# Edits to a minibinder against a Sphingomonas DUF6265 protein

The binder covered a face of β-strands and adjoining loops on its target, a DUF6265 domain-containing protein from Sphingomonas. This surface mixed aromatic and aliphatic side chains with polar and charged ones.

Target sequence, possibly one domain of the protein: MIALLLFLADTPAQMPMPAFLSGCWTSEQDGEWTEECWSTTRGGMMLGSARSGRGDRVTMWEWMRIDRGADGKPTFHASPKGVPSSAFPAVRATATEFEVINAAHDYPQRIVYRRTADGLEAEISLADGSKANRWSYRRSDSPTR

Starting binder, 67 residues: KIKMKFSPETTGFDDALEEFASEVGDEIDDADDFYDAFLEVAKENGVPIPGSFRQRHYVRNYFRKNR

Predicted structure:
């Protein structure tokens, strides 16, 4: 019997960078706008920014990047208000999903991005998926936001 | 300004949020005010909450679900 099952094990060196994140993504809820933007991949790195506000006043912002760690995995880094914070190595990366986990972080321990038909879904949780929170973005008309 | 003291067992984000929400009840009627007050109370109680973009989404959704 020929075993045709390809074990598509995502090794650290084979995981793709999450190219689907590229662009600007927006949502609005309760009078607050939210924007998250990601560059394309260049030099093995994607740069990101996030901000929320009301009208013309910013209420929260964060820098982010995704690069490859020493283990070869795409790794998410957050810098809330410019202050470096924890790194989250990828455990799964596909053409439409990017899942990163740091079980030593307080909250969130898990971050997931999913490209959807209508836009982009973000999810955060504990590492086991509990205490989950999700929100959805639409793609922005302005890529330079 | 909200003044409160967390119990000694409260050391992380989730426990602090639950204790804060229980204490303030309906006193705060705006998600931004709720989040800002939560961060200030946590700081005053020595609970290290960095106030990340994603934590903010969680806290604001927590506020809406518990109203």

Helix 3 of the binder lay across the strands, helix 1 met the target's loop residues Asp106, Tyr107 and Lys131, and helix 2 approached the target's Arg54. Each step made one edit to the template, meaning the best design at that point. All structures and effects on binding were computed, and none was tested experimentally.

## 1. Serine 52 to glutamine

Swapped into the template, serine 52 to glutamine impaired predicted binding. The binder's Ser52, in the loop before helix 3, had rested against target Pro80, whereas glutamine reached Ala78 and Pro108 instead. The longer side chain may have fitted this turn poorly, and serine stayed.

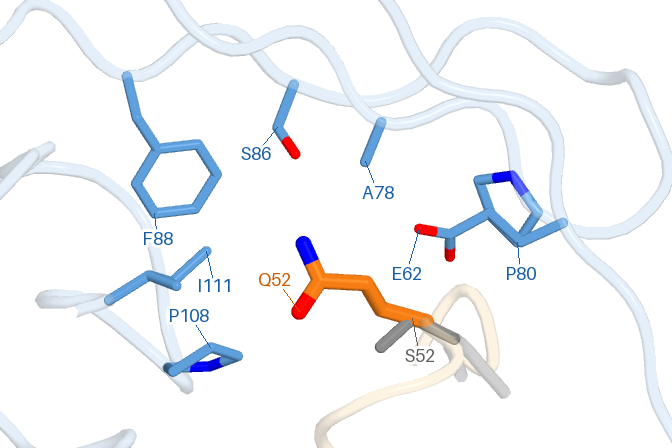
Serine 52 (gray) to glutamine (orange), with target residues including Ala78, Pro80 and Pro108 in blue. Only one of the repeated predictions is pictured each time, with dashes for its possible hydrogen bonds; some don't hold up in repeat predictions, and the text doesn't count them.

## 2. Serine 52 to valine

The edit modeled here was serine 52 to valine, and it appeared to weaken binding severely. No reliable bound arrangement emerged, so there were no new contacts to compare. Valine branches close to the backbone and may have crowded the loop near target Pro80. It was dropped.

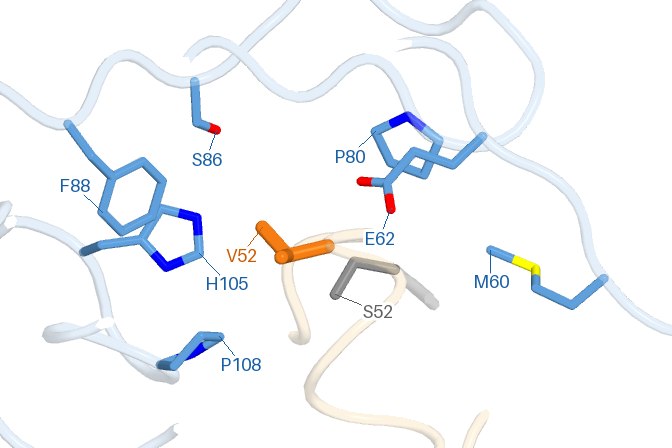
Serine 52 to valine, near target Met60, Glu62 and Pro80.

## 3. Histidine 57 to tyrosine

Histidine 57 to tyrosine appeared detrimental to predicted binding and was not kept. On helix 3, histidine had leaned on target Trp135. Tyrosine preserved that contact and added packing and a hydrogen bond with target Thr34, so the contacts did not explain the decline.

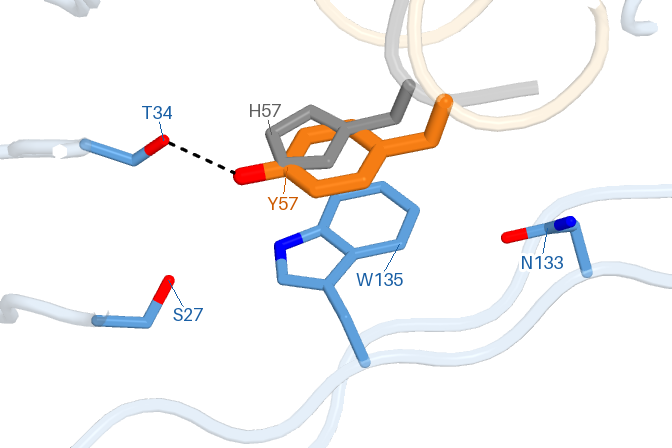
Histidine 57 to tyrosine, beside target Thr34 and Trp135.

## 4. Phenylalanine 13 to arginine

Placed in the template, phenylalanine 13 to arginine greatly reduced predicted binding. Phenylalanine, on helix 1, had lain against target Tyr107 while its backbone hydrogen-bonded to Asp106. The arginine variant could not be placed with confidence, leaving the cause uncertain, and was discarded.

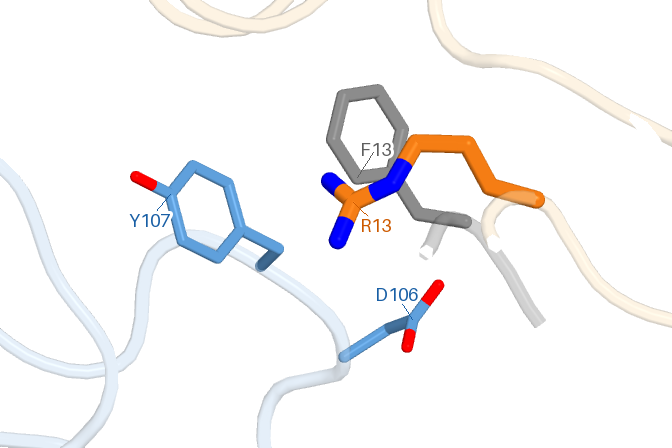
Phenylalanine 13 to arginine, with target Asp106 and Tyr107.

## 5. Proline 50 to glutamate

This step modeled proline 50 to glutamate, which appeared to enhance binding greatly. The loop proline had only grazed target Pro80, but glutamate hydrogen-bonded to target Ser85 and His105. A carboxylate suits such donors and probably anchored the loop, outweighing a lost contact between binder Phe53 and target Arg51. This variant became the template.

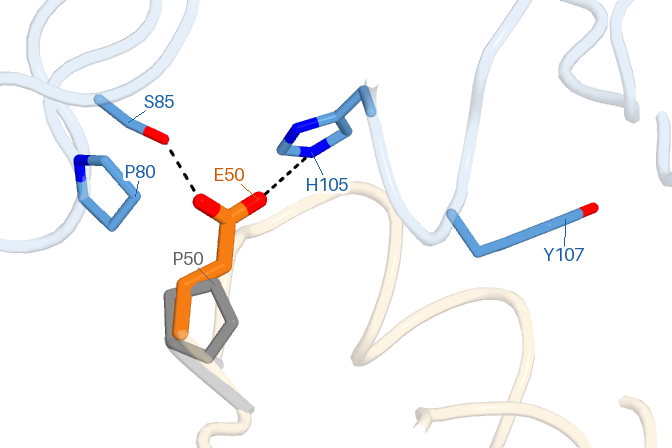
Proline 50 to glutamate, with target Pro80, Ser85 and His105.

## 6. Phenylalanine 13 to threonine

Phenylalanine 13 to threonine appeared inconsequential for predicted binding. Threonine gave up the packing against target Tyr107, kept the backbone bond to Asp106 and added another hydrogen bond there. Binder Asp14 and Asp15 gained salt bridges to target Lys131, though Asp14 also neared the like-charged Asp106. These shifts may have canceled out, and the template stood.

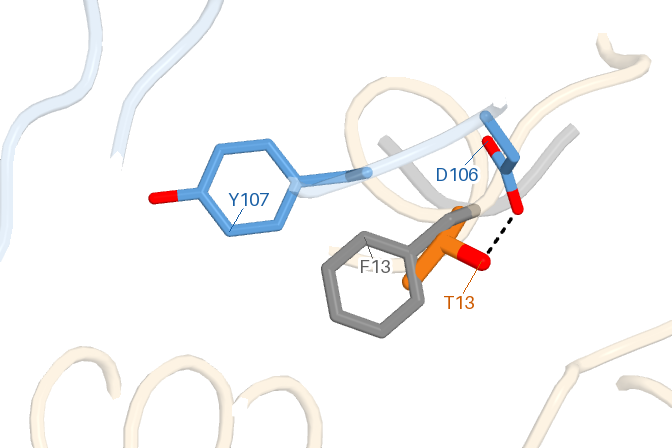
Phenylalanine 13 to threonine, beside target Asp106 and Tyr107.

## 7. Glutamine 55 to phenylalanine

Introduced into the template, glutamine 55 to phenylalanine sharply impaired predicted binding. This helix 3 position traded a hydrogen bond to the backbone of target Tyr107 for packing against that residue. Some contacts formed elsewhere, but binder Phe13 lost its backbone bond to target Asp106, and binder Phe53 left target Met60. The rigid ring may have displaced its neighbors, and it was rejected.

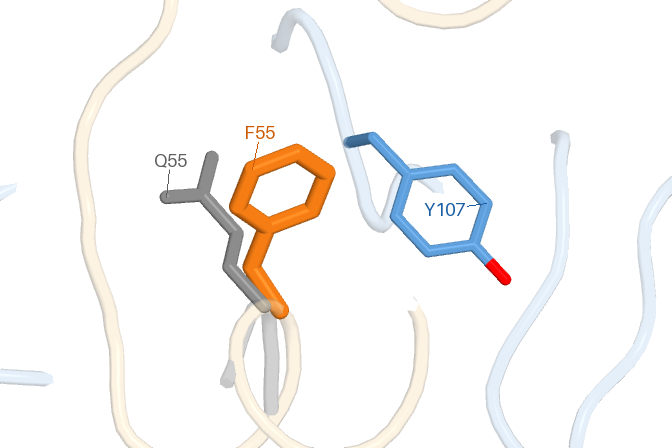
Glutamine 55 to phenylalanine, next to target Tyr107.

## 8. Arginine 54 to glutamine

Modeled next was the binder's arginine 54 to glutamine, which appeared to impair binding. Arginine had extended from helix 3 among target Phe76, Pro108, Ile111 and Ile124 and formed a salt bridge with Glu62. Shorter, neutral glutamine lost the bridge and the Phe76 contact, suggesting that reach and charge mattered. Arginine remained.

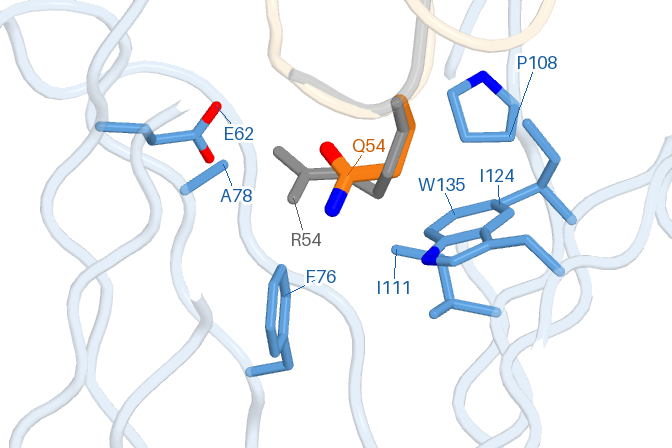
Binder arginine 54 to glutamine, among target Glu62, Phe76, Ile111 and Ile124.

## 9. Aspartate 14 to leucine

Aspartate 14 to leucine appeared beneficial to predicted binding. From helix 1, aspartate had merely skimmed target Tyr107, Leu126 and Lys131, while leucine settled against all three. The ring, the aliphatic side chain and lysine's hydrocarbon stem probably favored a nonpolar partner. Leu14 joined Glu50 in the template.

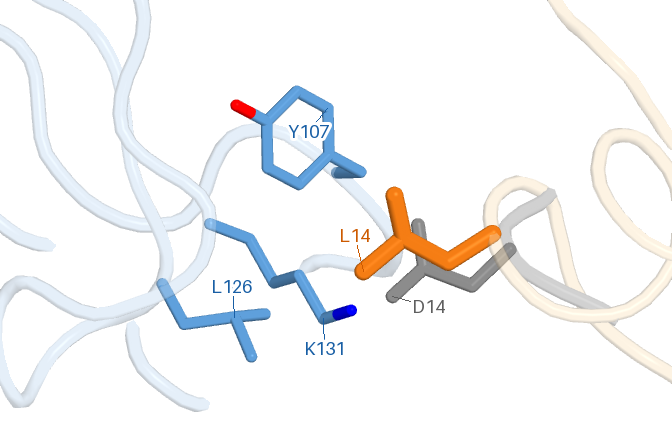
Aspartate 14 to leucine, with target Tyr107, Leu126 and Lys131.

## 10. Serine 52 to glycine

Swapped into the template, serine 52 to glycine did not appreciably alter predicted binding and was not adopted. Contact with target Pro80 became faint. Binder Arg54 gained contact with target Trp135, and binder Glu18 lost its salt bridge to target Lys131. Alongside glutamine and valine, this suggested that small size mattered more than serine's hydroxyl.

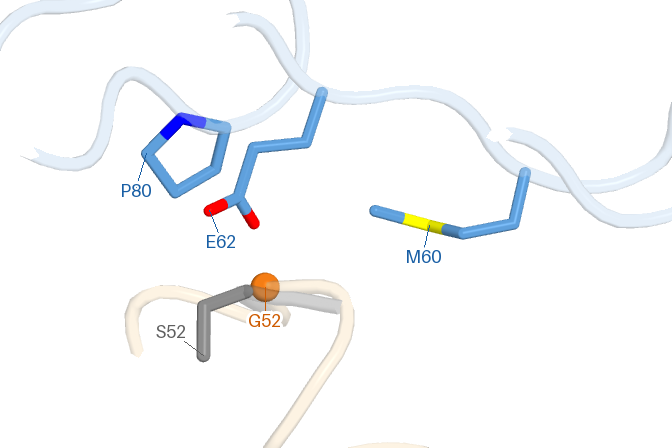
Serine 52 to glycine, near target Met60, Glu62 and Pro80.

## 11. Phenylalanine 13 to leucine

The modeled edit was phenylalanine 13 to leucine, and it appeared to leave binding about the same. Leucine lost the packing on target Tyr107 but, like threonine, retained the backbone bond to Asp106, so the ring seemed dispensable. Helix 3 gained contacts, while binder Glu50 lost its bond to target His105. The template kept phenylalanine.

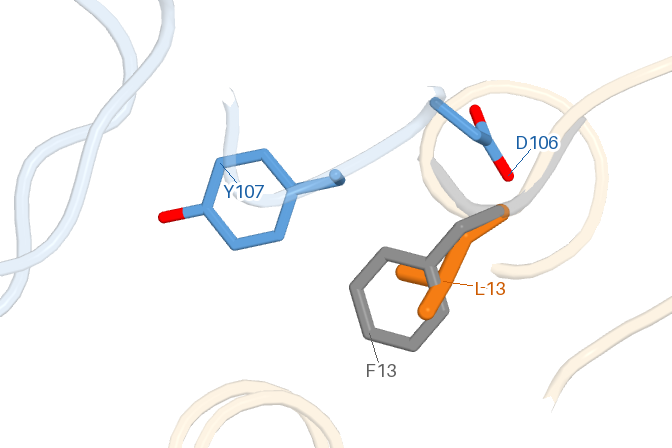
Phenylalanine 13 to leucine, with target Asp106 and Tyr107.

## 12. Aspartate 32 to glutamate

Aspartate 32 to glutamate looked neutral for predicted binding and was set aside. On helix 2, the longer acid exchanged a salt bridge with the target's Arg54 for contact with its Thr59. Both acids sat near the target's own Glu32, so any repulsion presumably persisted.

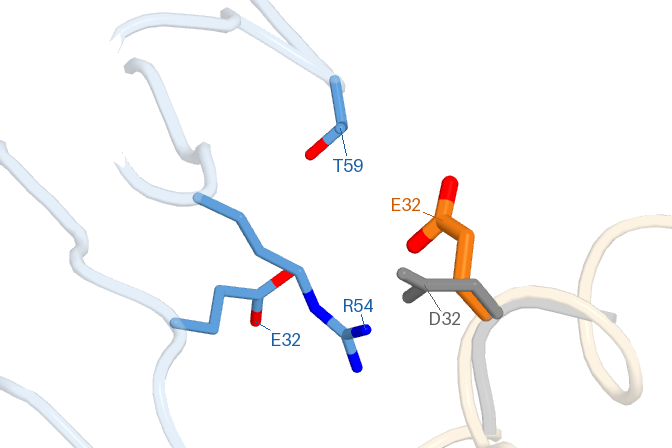
Binder aspartate 32 to glutamate, near target Glu32, Arg54 and Thr59.

## 13. Glycine 12 to valine

Built into the template, glycine 12 to valine left predicted binding essentially unchanged. The loop glycine had scarcely reached target Asp106, whereas valine rested against it. Nonpolar contact with a charged residue probably offered little, and glycine stayed.

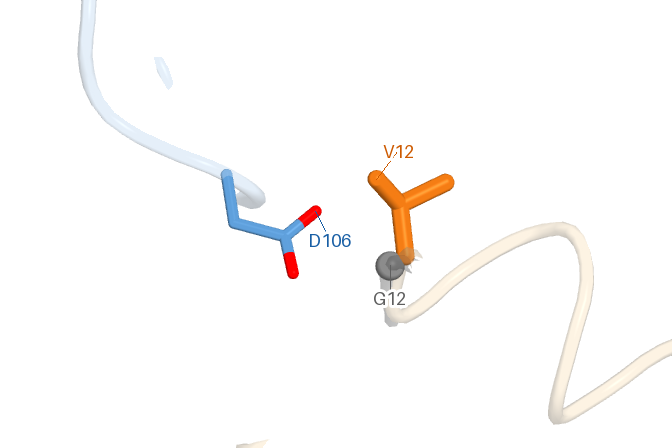
Glycine 12 to valine, beside target Asp106.

## 14. Glutamine 55 to methionine

Here the model carried glutamine 55 to methionine, which appeared to leave binding unaffected. Methionine lost the backbone hydrogen bond with target Tyr107 and only brushed that residue and Ile124, while binder His57 gained a backbone bond to target Asn133. This tolerance suggested that phenylalanine had suffered more from its shape than from the missing bond. Glutamine was retained.

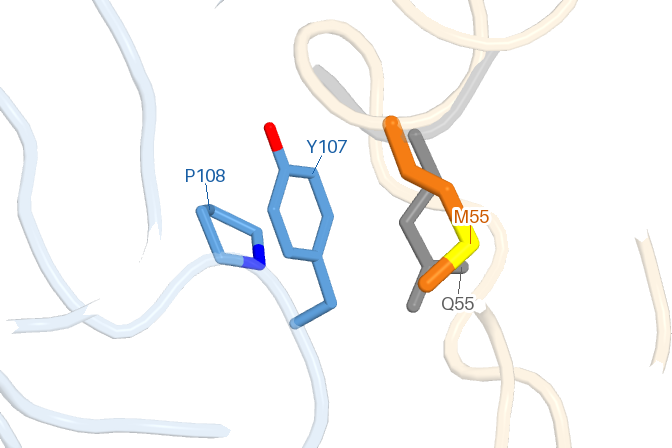
Glutamine 55 to methionine, near target Tyr107 and Pro108.

## 15. Phenylalanine 53 to glutamate

Phenylalanine 53 to glutamate appeared immaterial to predicted binding. On helix 3, glutamate lost target Thr34 but still lay against Ala50, Met60 and Glu62, kept the backbone bond to Glu62, and hydrogen-bonded to the target's Ser52. Salt bridges also shifted elsewhere. The new bond may have offset the missing ring, and the edit was not carried forward.

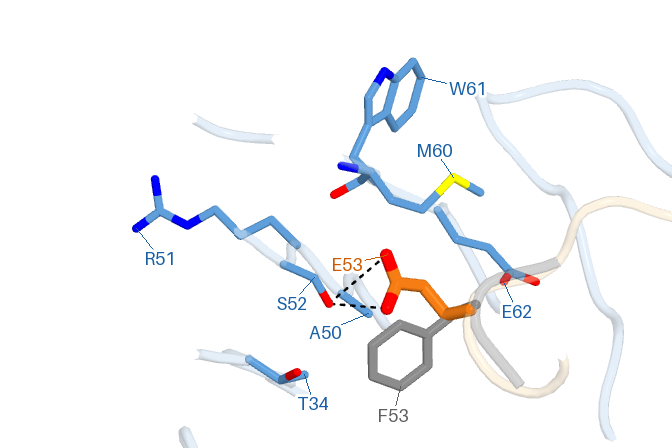
Phenylalanine 53 to glutamate, among target Ala50, Ser52, Met60 and Glu62.

## 16. Glutamate 18 to aspartate

In the template, glutamate 18 to aspartate made no clear difference to predicted binding. The shorter helix 1 acid lost the salt bridge to target Lys131 and found no lasting partner, while binder Asn61 gained a hydrogen bond to target Asn133. The bridge seemed expendable, though glutamate stayed.

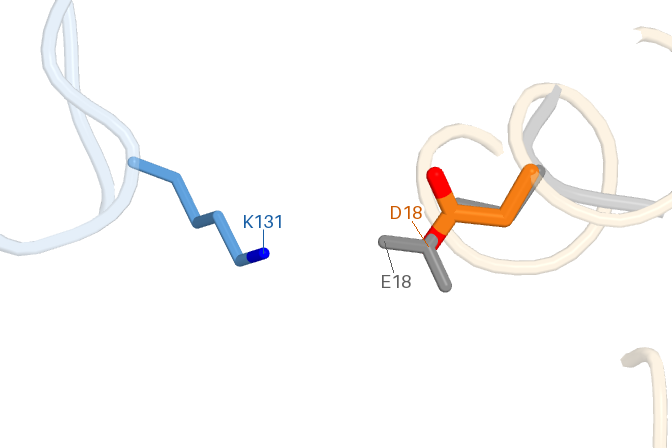
Glutamate 18 to aspartate, with target Lys131.

## 17. Arginine 64 to asparagine

When arginine 64 to asparagine was modeled, binding appeared unaffected. Both side chains, near the end of helix 3, made only glancing contact with target Gln29 and Asp30, so probably little was at stake. The template was unchanged.

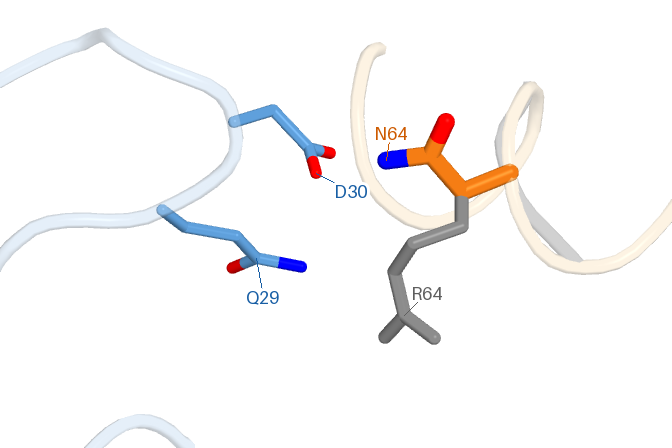
Arginine 64 to asparagine, near target Gln29 and Asp30.

## The resulting design and what the target favored

The best design carried proline 50 to glutamate and aspartate 14 to leucine. It ranked far above the start in predicted binding, with a confidently modeled interface.

Final binder: KIKMKFSPETTGFLDALEEFASEVGDEIDDADDFYDAFLEVAKENGVPIEGSFRQRHYVRNYFRKNR

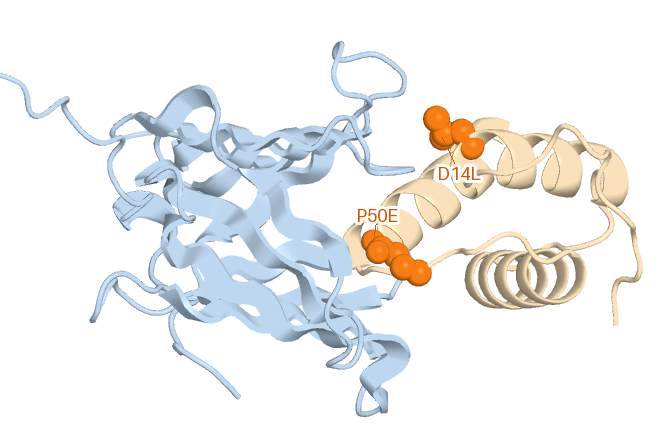
The final complex, with the target pale blue, the binder pale orange, and binder side chains Leu14 and Glu50 as orange spheres.

The predictions favored a binder with glutamate at 50 to accept hydrogen bonds from target Ser85 and His105, leucine at 14 against target Tyr107, Leu126 and Lys131, and arginine at 54 to span a hydrophobic patch and pair with target Glu62. They also favored a small residue at 52 and histidine over tyrosine at 57. Binder positions 13 and 53 accepted different side chains in variants that preserved their backbone hydrogen bonds, and 55 accepted flexible glutamine or methionine. The edits tried at 12, 18, 32 and 64 mattered little.

The models argued most strongly against valine at 52, arginine at 13 and phenylalanine at 55, and also against glutamine at 52 or 54. Added contact alone was not enough: the predicted gains came where a scarcely engaged binder position received a side chain matched to the chemistry facing it.